Side-chain swaps in a minibinder against Salinibacterium acyl-CoA thioesterase

The target is acyl-CoA thioesterase from Salinibacterium: MPGTYVVVVPLRWSDVDVNGHVNNARVATLLEEARVSWRSNAVIIDGIDSFGRSPFVASATTNYRRPVEYGSEFVVDVSIRAVGTSSYTMGFVARQSGQVVIDGSTVMVVVDDSGASRPLDQTERDYLERWAATGD

The starting minibinder is: DFKYLTPEELDNLTLKQRIKKIEKYLKELEKRPDKRAKRSLASNIRYALAYFAYQARNRGPENPKEIRRRAKKFLRRIEEILAQ

This is the structural model for those sequences.
């Protein structure tokens, strides 16, 4: 298992302002698509069935390093930066043409069928650790 | 029309209906001319497939391992469509 999951997230015409740049308010949707890609891989390919229940986003930090351009591929590196009791922190680094345009993180809270937070089980914890970013 | 699949909608379907719905969405994915729009729909289909494995784990007569095996076939189909 690599420590980084890489996904190309398509840009939508509706995300673009009059200057040809993706509106910063729309970046959360692009990052959500990256999270769905990672999570579906975890469930379907790697067998972590409990992750098929979508977690809630508890908080997010987004740094807008450069304008996001329409017409270049938006490539997102996803990793796991921290694992809590009922939560994990996903890290994102998005690039276009080799340049970092967006970086940040999102805290995800796992829930049961009622929508209440629940503890991660050991299988989930072990899986999240496989995607831990390599330190310096 | 084609709207994003949600847990509420998927919870109300039998296994046969869920499979038929995915097949319909895959046909739409094939027909869609805009590569970016294709990938958005593909993301929603992946979401639905992952949710099926979750449903099998908690409820219903189906084995999660078998559901994942079916989902892998659909996932491969998505990749084939996107590669065109």
């Amino acid at each position: 298992m690599p420590g980084t999951y890489v996904v190309v997230v398509p840009l939508r015409w509706s995300d673009v302002d009059v200057n040809g740049h993706v509106n910063n308010a729309r970046v959360a949707t692009l990052l959500e698509e990256a999270r769905v890609s990672w999570r579906s891989n975890a469930v379907i390919i790697d067998g972590i069935d409990s992750f098929g229940r979508s977690p809630f986003v508890a908080s997010a930090t987004t740094n807008y390093r450069r304008p996001v351009e329409y017409g270049s591929e938006f490539v997102v590196d996803v990793s796991i930066r921290a694992v809590g009791t009922s939560s994990y922190t996903m890290g994102f680094v998005a690039r276009q043409s080799g340049q970092v345009v967006i970086d940040g993180s999102t805290v995800m809270v796992v829930v049961d069928d009622s929508g209440a937070s629940r503890p991660l089980d050991q299988t989930e914890r072990d899986y999240l650790e496989r995607w831990a970013a390599t330190g310096d | 029309d084609f709207k994003y699949l949600t847990p509420e909608e998927l919870d109300n379907l039998t296994l046969k209906q869920r499979i038929k719905k995915i097949e319909k969405y895959l046909k739409e994915l094939e027909k869609r001319p805009d590569k970016r729009a294709k990938r958005s729909l593909a993301s929603n289909i992946r979401y639905a497939l992952a949710y099926f494995a979750y449903q099998a784990r908690n409820r219903g007569p189906e084995n999660p391992k078998e559901i994942r095996r079916r989902a892998k076939k659909f996932l491969r189909r998505i990749e084939e469509i996107l590669a065109q």

All structures here are computed, and every outcome is a prediction drawn from the modelled interface, not a measurement.

Candidate 1. What does D11E, in the binder's first helix, do to the starting design?

Result: It is predicted to bind worse. Binder Asp11 has no steady contact with the target, and glutamate keeps its charge while adding one methylene. Even so, the candidate cannot be placed reliably on the target, which the contacts do not explain. The starting design remains the incumbent, the best so far.

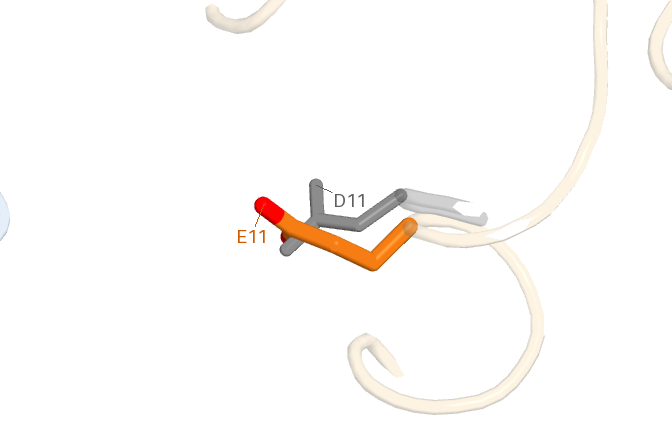
D11E, with the old side chain gray and the new one orange; target residues are blue in close-ups, but none is near enough to appear here. Dashes in these pictures mark polar contacts in a single prediction; the discussion ignores those that don't recur across predictions.

Candidate 2. How does the binder fare with L49E+R68K, in its third and fourth helices?

Result: Computed binding goes down sharply. In the incumbent, Leu49 rests against target Ile44, while Arg68 lies along target Gly47 and Asp49 and forms a salt bridge with the latter. The candidate has no dependable bound arrangement. Putting a charge beside hydrophobic Ile44 could be costly, as could shortening the arginine, but this pair cannot separate the two.

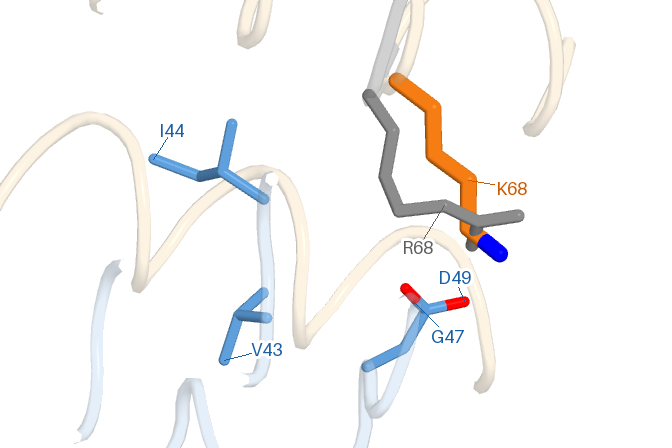
R68K laid onto the earlier design's pose, with target Val43, Ile44, Gly47 and Asp49.

Candidate 3. What follows from P7E+P64A, which replaces prolines in the first and fourth helices?

Result: The pair is expected to enhance affinity. Binder Pro7 has no steady partner, whereas Glu7 forms a salt bridge with target Arg53 and hydrogen bonds with target Ser54, including its backbone. Binder position 64 only grazes target Asp49 before and after, and binder Arg57 leaves target Ser50. The new polar contacts are a plausible cause, though removing either proline may also help its helix. Both swaps enter the incumbent.

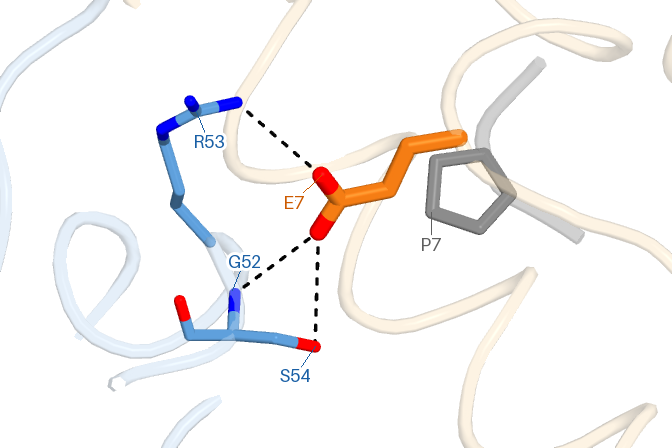
P7E beside target Gly52, Arg53 and Ser54.

Candidate 4. What is the effect of Y54L in the third helix?

Result: This candidate is predicted to bind far worse. Binder Tyr54 lies against target Ser50, Gly52 and Arg53 and hydrogen bonds to target Asp113. With leucine, no trustworthy placement emerges. Leucine has neither the flat ring nor the hydroxyl, so hydrophobic character alone seems insufficient here.

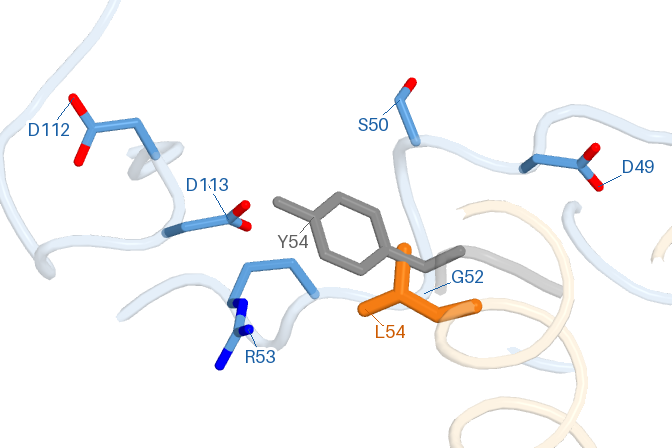
Y54L among target Ser50, Gly52, Arg53 and Asp113.

Candidate 5. What happens when K35F+R36L removes two positive charges from the third helix?

Result: Computed binding is about unchanged. Binder Phe35 settles against target Pro10 and Arg12, where Lys35 has no lasting contact. Binder Arg36 is a mixed asset: it hydrogen bonds to the target's Pro10 backbone and pairs with Glu33, but sits near the like charges of target Arg12 and Arg26. Leu36 simply touches Arg26, while binder Arg39 takes up a salt bridge with Glu33. Gains and losses may cancel, and the incumbent stays.

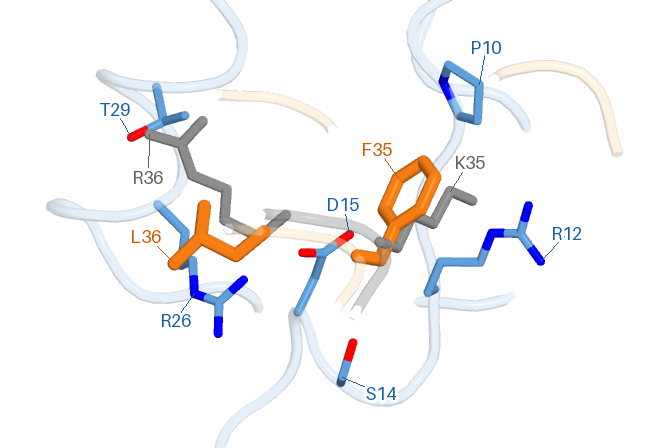
K35F+R36L near target Pro10, Arg12 and Arg26, with the old binder laid onto the new pose.

Candidate 6. How does R68K, in the fourth helix, behave on its own?

Result: It is expected to reduce affinity greatly. Binder Lys68 keeps the salt bridge with target Asp49 but loses arginine's packing against target Ile44, Gly47 and Asp49. Charge is apparently only part of the job, and the longer reach and broad guanidinium group probably matter too.

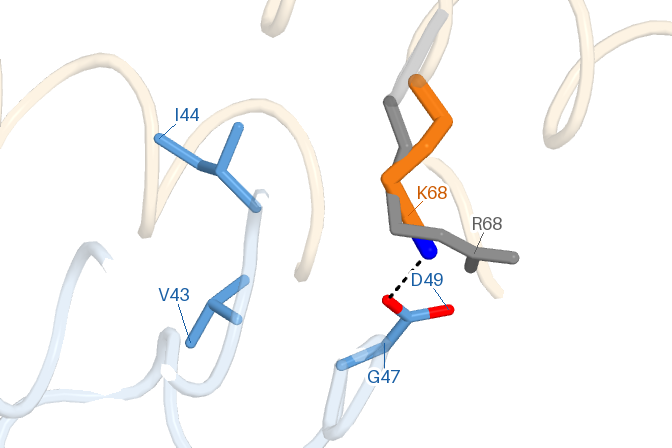
R68K with target Val43, Ile44, Gly47 and Asp49.

Candidate 7. What about R68L, a hydrophobic side chain at the same position?

Result: Predicted binding is again much worse. Binder Leu68 makes no steady contact, so both the packing and the salt bridge from this position disappear. Binder Arg57 now pairs with target Asp49, evidently without making up the loss. Together with the lysine result, this suggests that the site wants reach, surface and charge in one side chain.

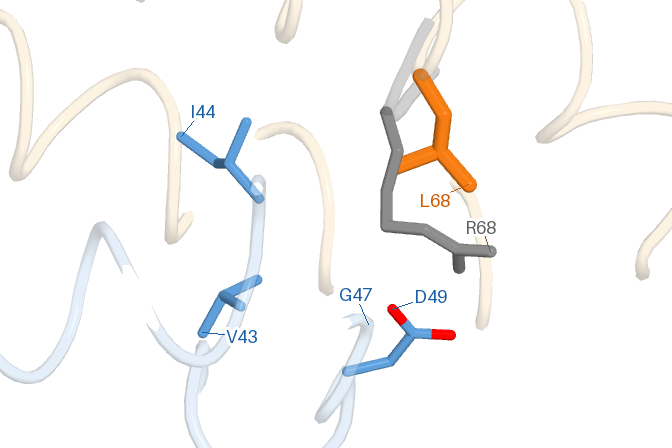
R68L with target Val43, Ile44, Gly47 and Asp49.

Candidate 8. Where does R57N, in the third helix, leave the design?

Result: Computed binding drops steeply. Binder Arg57 lies against target Asp49, which the shorter, neutral Asn57 scarcely reaches. Farther away, binder Glu7 loses a hydrogen bond to target Ser54, and binder Arg36 loses contact with target Leu11. A long, positive side chain probably suits the acidic Asp49 even without a steady salt bridge.

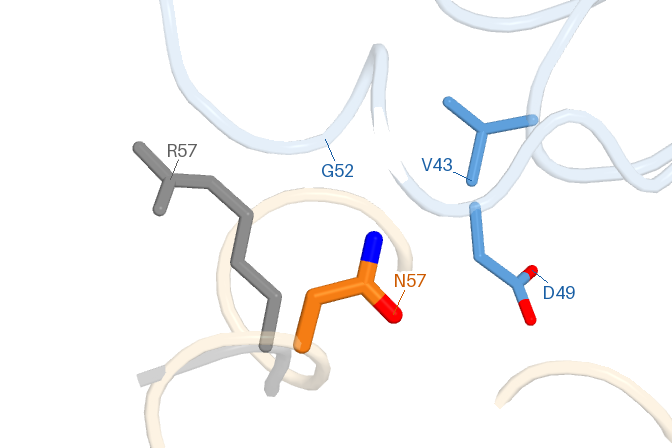
R57N near target Val43, Asp49 and Gly52, with the old binder laid onto the new pose.

Candidate 9. How does R39Q+Y54W, both in the third helix, compare with the incumbent?

Result: It is predicted to bind worse. Binder Gln39 touches target Pro10 as Arg39 does, though without the charge. Binder Trp54 still covers target Ser50, Gly52 and Arg53, but merely leans on Asp113 where tyrosine hydrogen bonds to it. Binder Glu7 also loses its bond to the backbone of target Ser54. The missing hydrogen bonds may account for the decline, but neither swap is isolated.

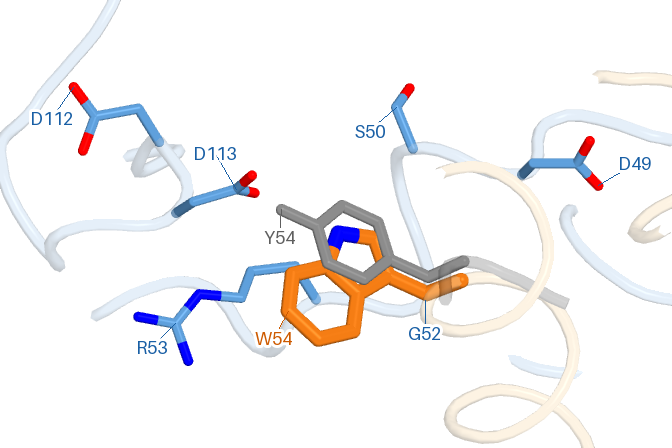
Y54W among target Ser50, Gly52, Arg53 and Asp113.

Candidate 10. What comes of R36L+L75F, in the third and fourth helices?

Result: These swaps are expected to reduce affinity. Binder Leu36 trades arginine's polar network for simple contact with target Arg12. Binder Leu75 sits against target Ile44 and Ile45, whereas Phe75 meets Ser40 and Ile44 and lets go of Ile45. The rigid ring may fit the neighboring isoleucines less well, although the swap at position 36 could contribute.

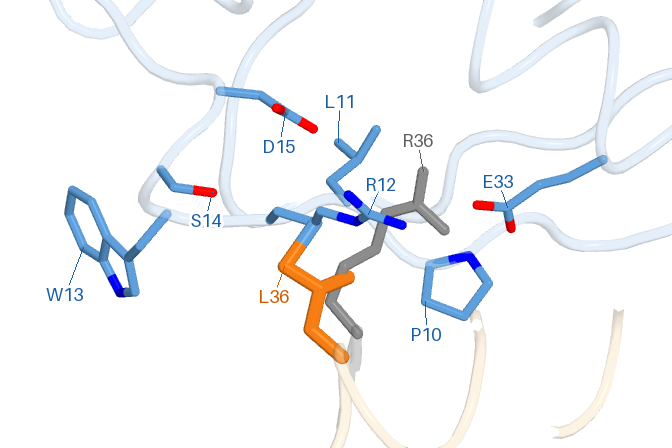
R36L near target Pro10, Leu11, Arg12 and Glu33.

Candidate 11. What comes of R36L+A53V, both in the third helix?

Result: Computed binding goes up. Binder Leu36 again rests on target Arg12, giving up arginine's polar bonds along with its crowding of positive charges. Binder Ala53 hardly reaches target Val43 and Asp49, while the larger Val53 packs against both. Since R36L also appears in a level candidate and a losing one, better filling by valine is a likely explanation, though it is not tested alone. Both swaps join the incumbent.

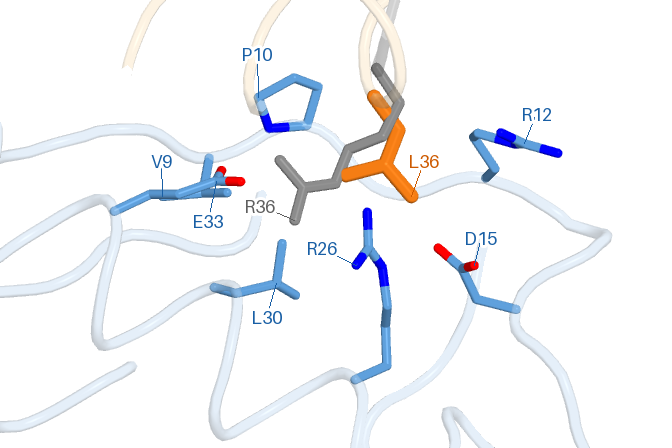
R36L with target Pro10, Arg12, Arg26 and Glu33.

Candidate 12. How does the binder respond to R46A+L75V, which shortens side chains in the third and fourth helices?

Result: The candidate is predicted to bind worse. Binder Arg46 only brushes target Val36, Ser40 and Ile44, and Ala46 still brushes the last two. Binder Val75 holds target Ile44 but loses Ile45, as phenylalanine does. Meanwhile binder Ala50 shifts from target Ser40 to Ile44. Incomplete coverage of the isoleucines is a reasonable suspect, but the lost arginine may also count.

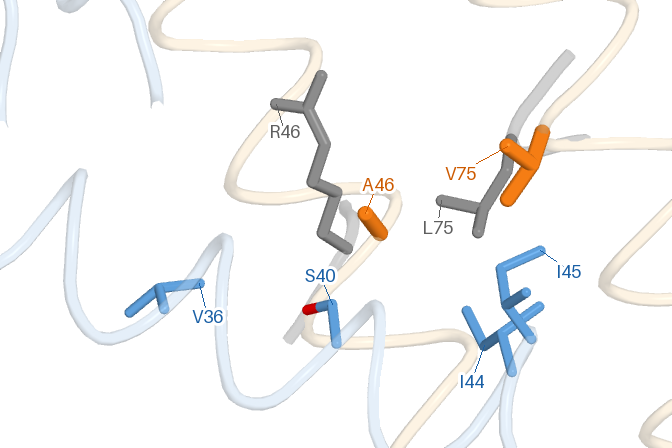
R46A+L75V with target Val36, Ser40, Ile44 and Ile45.

Candidate 13. What does S43R+Y51F do in the third helix?

Result: Modelled binding goes down by a wide margin. Binder Arg43 keeps serine's contact with target Glu33, adds a salt bridge to it and reaches target Val36. Binder Phe51 lies against target Arg53 just as Tyr51 does. These contacts do not explain the loss, and they show that a new salt bridge is no guarantee of a better prediction.

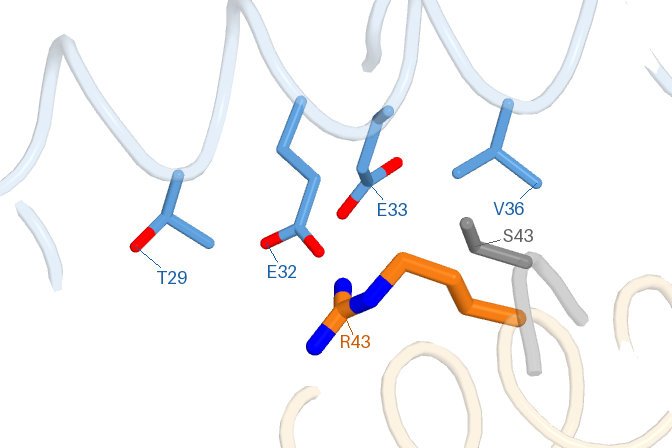
S43R beside target Thr29, Glu32, Glu33 and Val36.

Candidate 14. Does Y47L+L75I, in the third and fourth helices, change the prediction?

Result: Affinity is expected to fall. Binder Tyr47 skims target Val36, Arg39 and Ser54, while Leu47 makes firmer contact with Val36 alone. Binder Ile75 keeps target Ile44 but loses Ile45. Isoleucine matches leucine in size and branches closer to the backbone, so shape may be what matters at position 75, with the caveat that each replacement there comes with another swap.

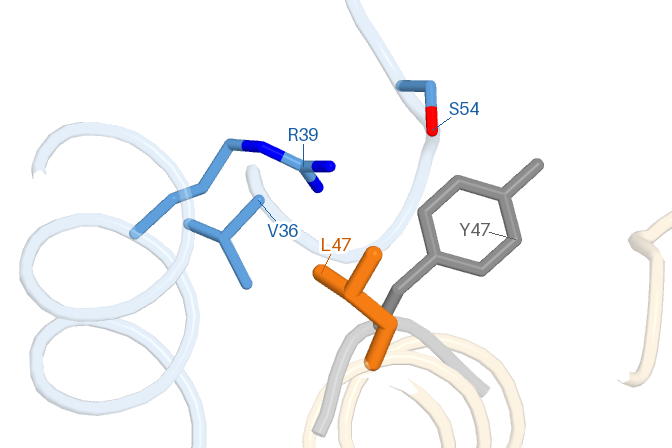
Y47L near target Val36, Arg39 and Ser54.

Candidate 15. What is the outcome of K35R+R46N in the third helix?

Result: Computed binding goes down. In the present incumbent, Lys35 rests on target Pro10, which Arg35 only grazes. Binder Asn46 gains a backbone-mediated hydrogen bond with target Ser40, where Arg46 makes only light contact, but binder Ala50 loses its packing against that serine. The lost packing may outweigh the new bond.

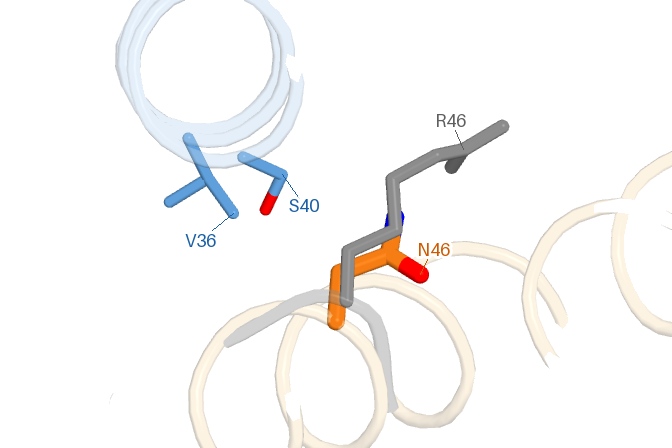
R46N beside target Val36 and Ser40.

Candidate 16. What happens when Y51H+Y54R replaces two tyrosines of the third helix?

Result: The design is predicted to bind far worse. Both binder tyrosines lie against target Arg53, and Tyr54 also covers target Ser50 and Gly52 and hydrogen bonds to Asp113. The candidate finds no reliable position on the target. Arginine could in principle pair with Asp113, but it removes the ring and brings positive charge toward Arg53. The histidine's share is unknown.

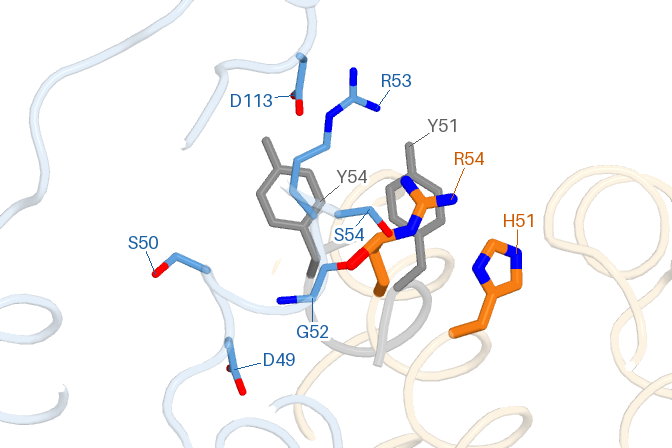
Y51H+Y54R with target Ser50, Gly52, Arg53, Ser54 and Asp113.

Candidate 17. How does L36F+Y54F, placing two phenylalanines in the third helix, fare?

Result: It is expected to reduce affinity. Binder Phe36 meets target Pro10 and Leu11 instead of Arg12. Binder Phe54 keeps the ring's contacts with target Ser50, Gly52 and Arg53 but, lacking a hydroxyl, loses Asp113. Neither swap is isolated, yet a pattern emerges at position 54: candidates with phenylalanine or tryptophan suffer less than those with leucine or arginine, suggesting that ring and hydroxyl both contribute.

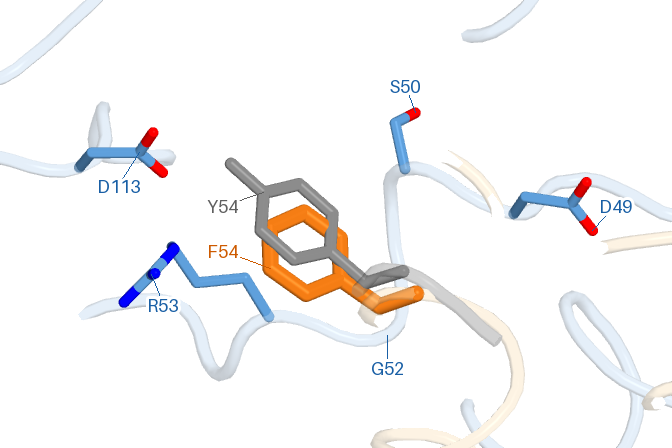
Y54F among target Ser50, Gly52, Arg53 and Asp113.

Candidate 18. What follows from E7D+K35Y, in the first and third helices?

Result: Computed binding falls a long way. Binder Glu7 forms a salt bridge with target Arg53 and bonds to the backbone of target Ser54. Asp7, one methylene shorter, loses both and scarcely meets Arg53. Binder Tyr35 keeps lysine's contact with target Pro10 and adds Arg12, so the acid's shorter reach looks the likelier cause, though the pair cannot prove it.

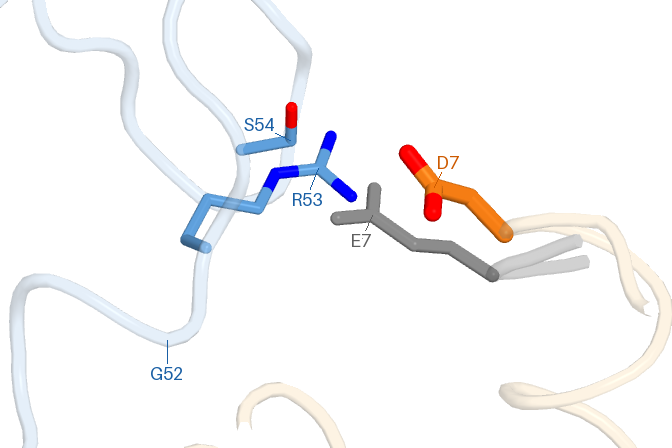
E7D beside target Gly52, Arg53 and Ser54.

Candidate 19. What is the effect of Q55L in the third helix?

Result: This candidate is predicted to bind better. Neither Gln55 nor Leu55 of the binder has a steady contact with the target, and neighboring Tyr54 loses its packing against target Asp113 while keeping the hydrogen bond. The contacts offer no explanation. Leucine might stabilize the binder's own helices, but that is conjecture. The swap is kept.

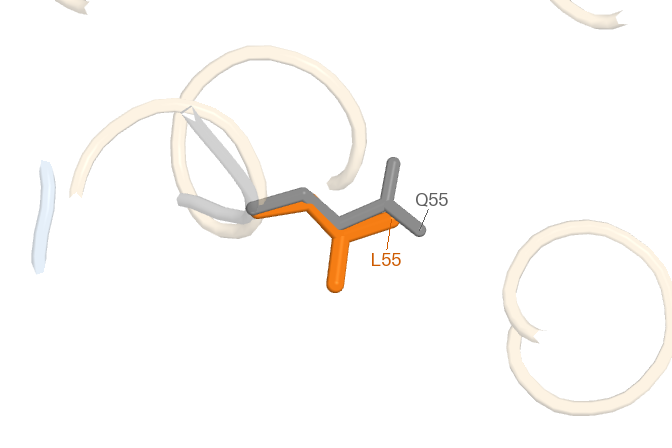
Q55L, with no target residue close enough to be drawn.

The best design overall carries P7E+R36L+A53V+Q55L+P64A and is predicted to bind far better than the start, with a confidently modelled interface. Its sequence is: DFKYLTEEELDNLTLKQRIKKIEKYLKELEKRPDKLAKRSLASNIRYALAYFVYLARNRGPENAKEIRRRAKKFLRRIEEILAQ

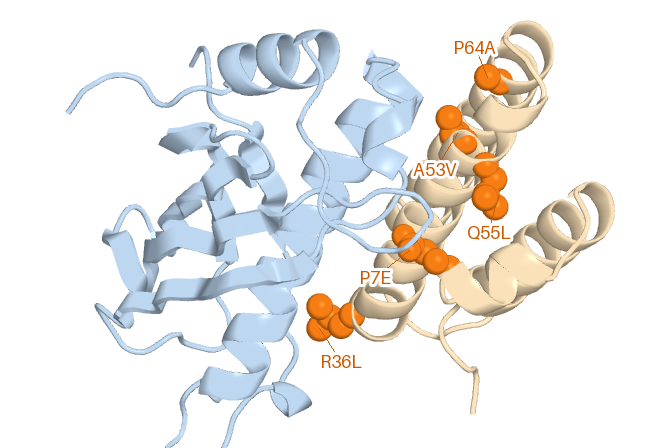
The final complex, with the target pale blue, the binder pale orange and the side chains that differ from the start as orange spheres.

Against this target, the predictions favor a binder that engages through its third and fourth helices, helped by the first. Around target Arg53, they favor a glutamate at binder position 7, long enough to reach Arg53 and Ser54, and a tyrosine at 54, whose ring covers target Ser50, Gly52 and Arg53 while it hydrogen bonds to Asp113. Around target Asp49, they favor arginines at binder positions 57 and 68. Single swaps make the evidence firmest at 54, 57 and 68.

The target's hydrophobic Val43, Ile44 and Ile45 appear best served by fitted aliphatic side chains, namely binder Ala50, Val53, Ala71 and Leu75, with Lys72 alongside. At the other end, binder Leu36 offers an uncharged surface to target Arg12, while binder Arg39 pairs with target Glu33. The predictions argue against shortening the charged side chains at 7, 57 and 68, replacing Tyr54 or uncovering target Ile45, even when a swap looks conservative.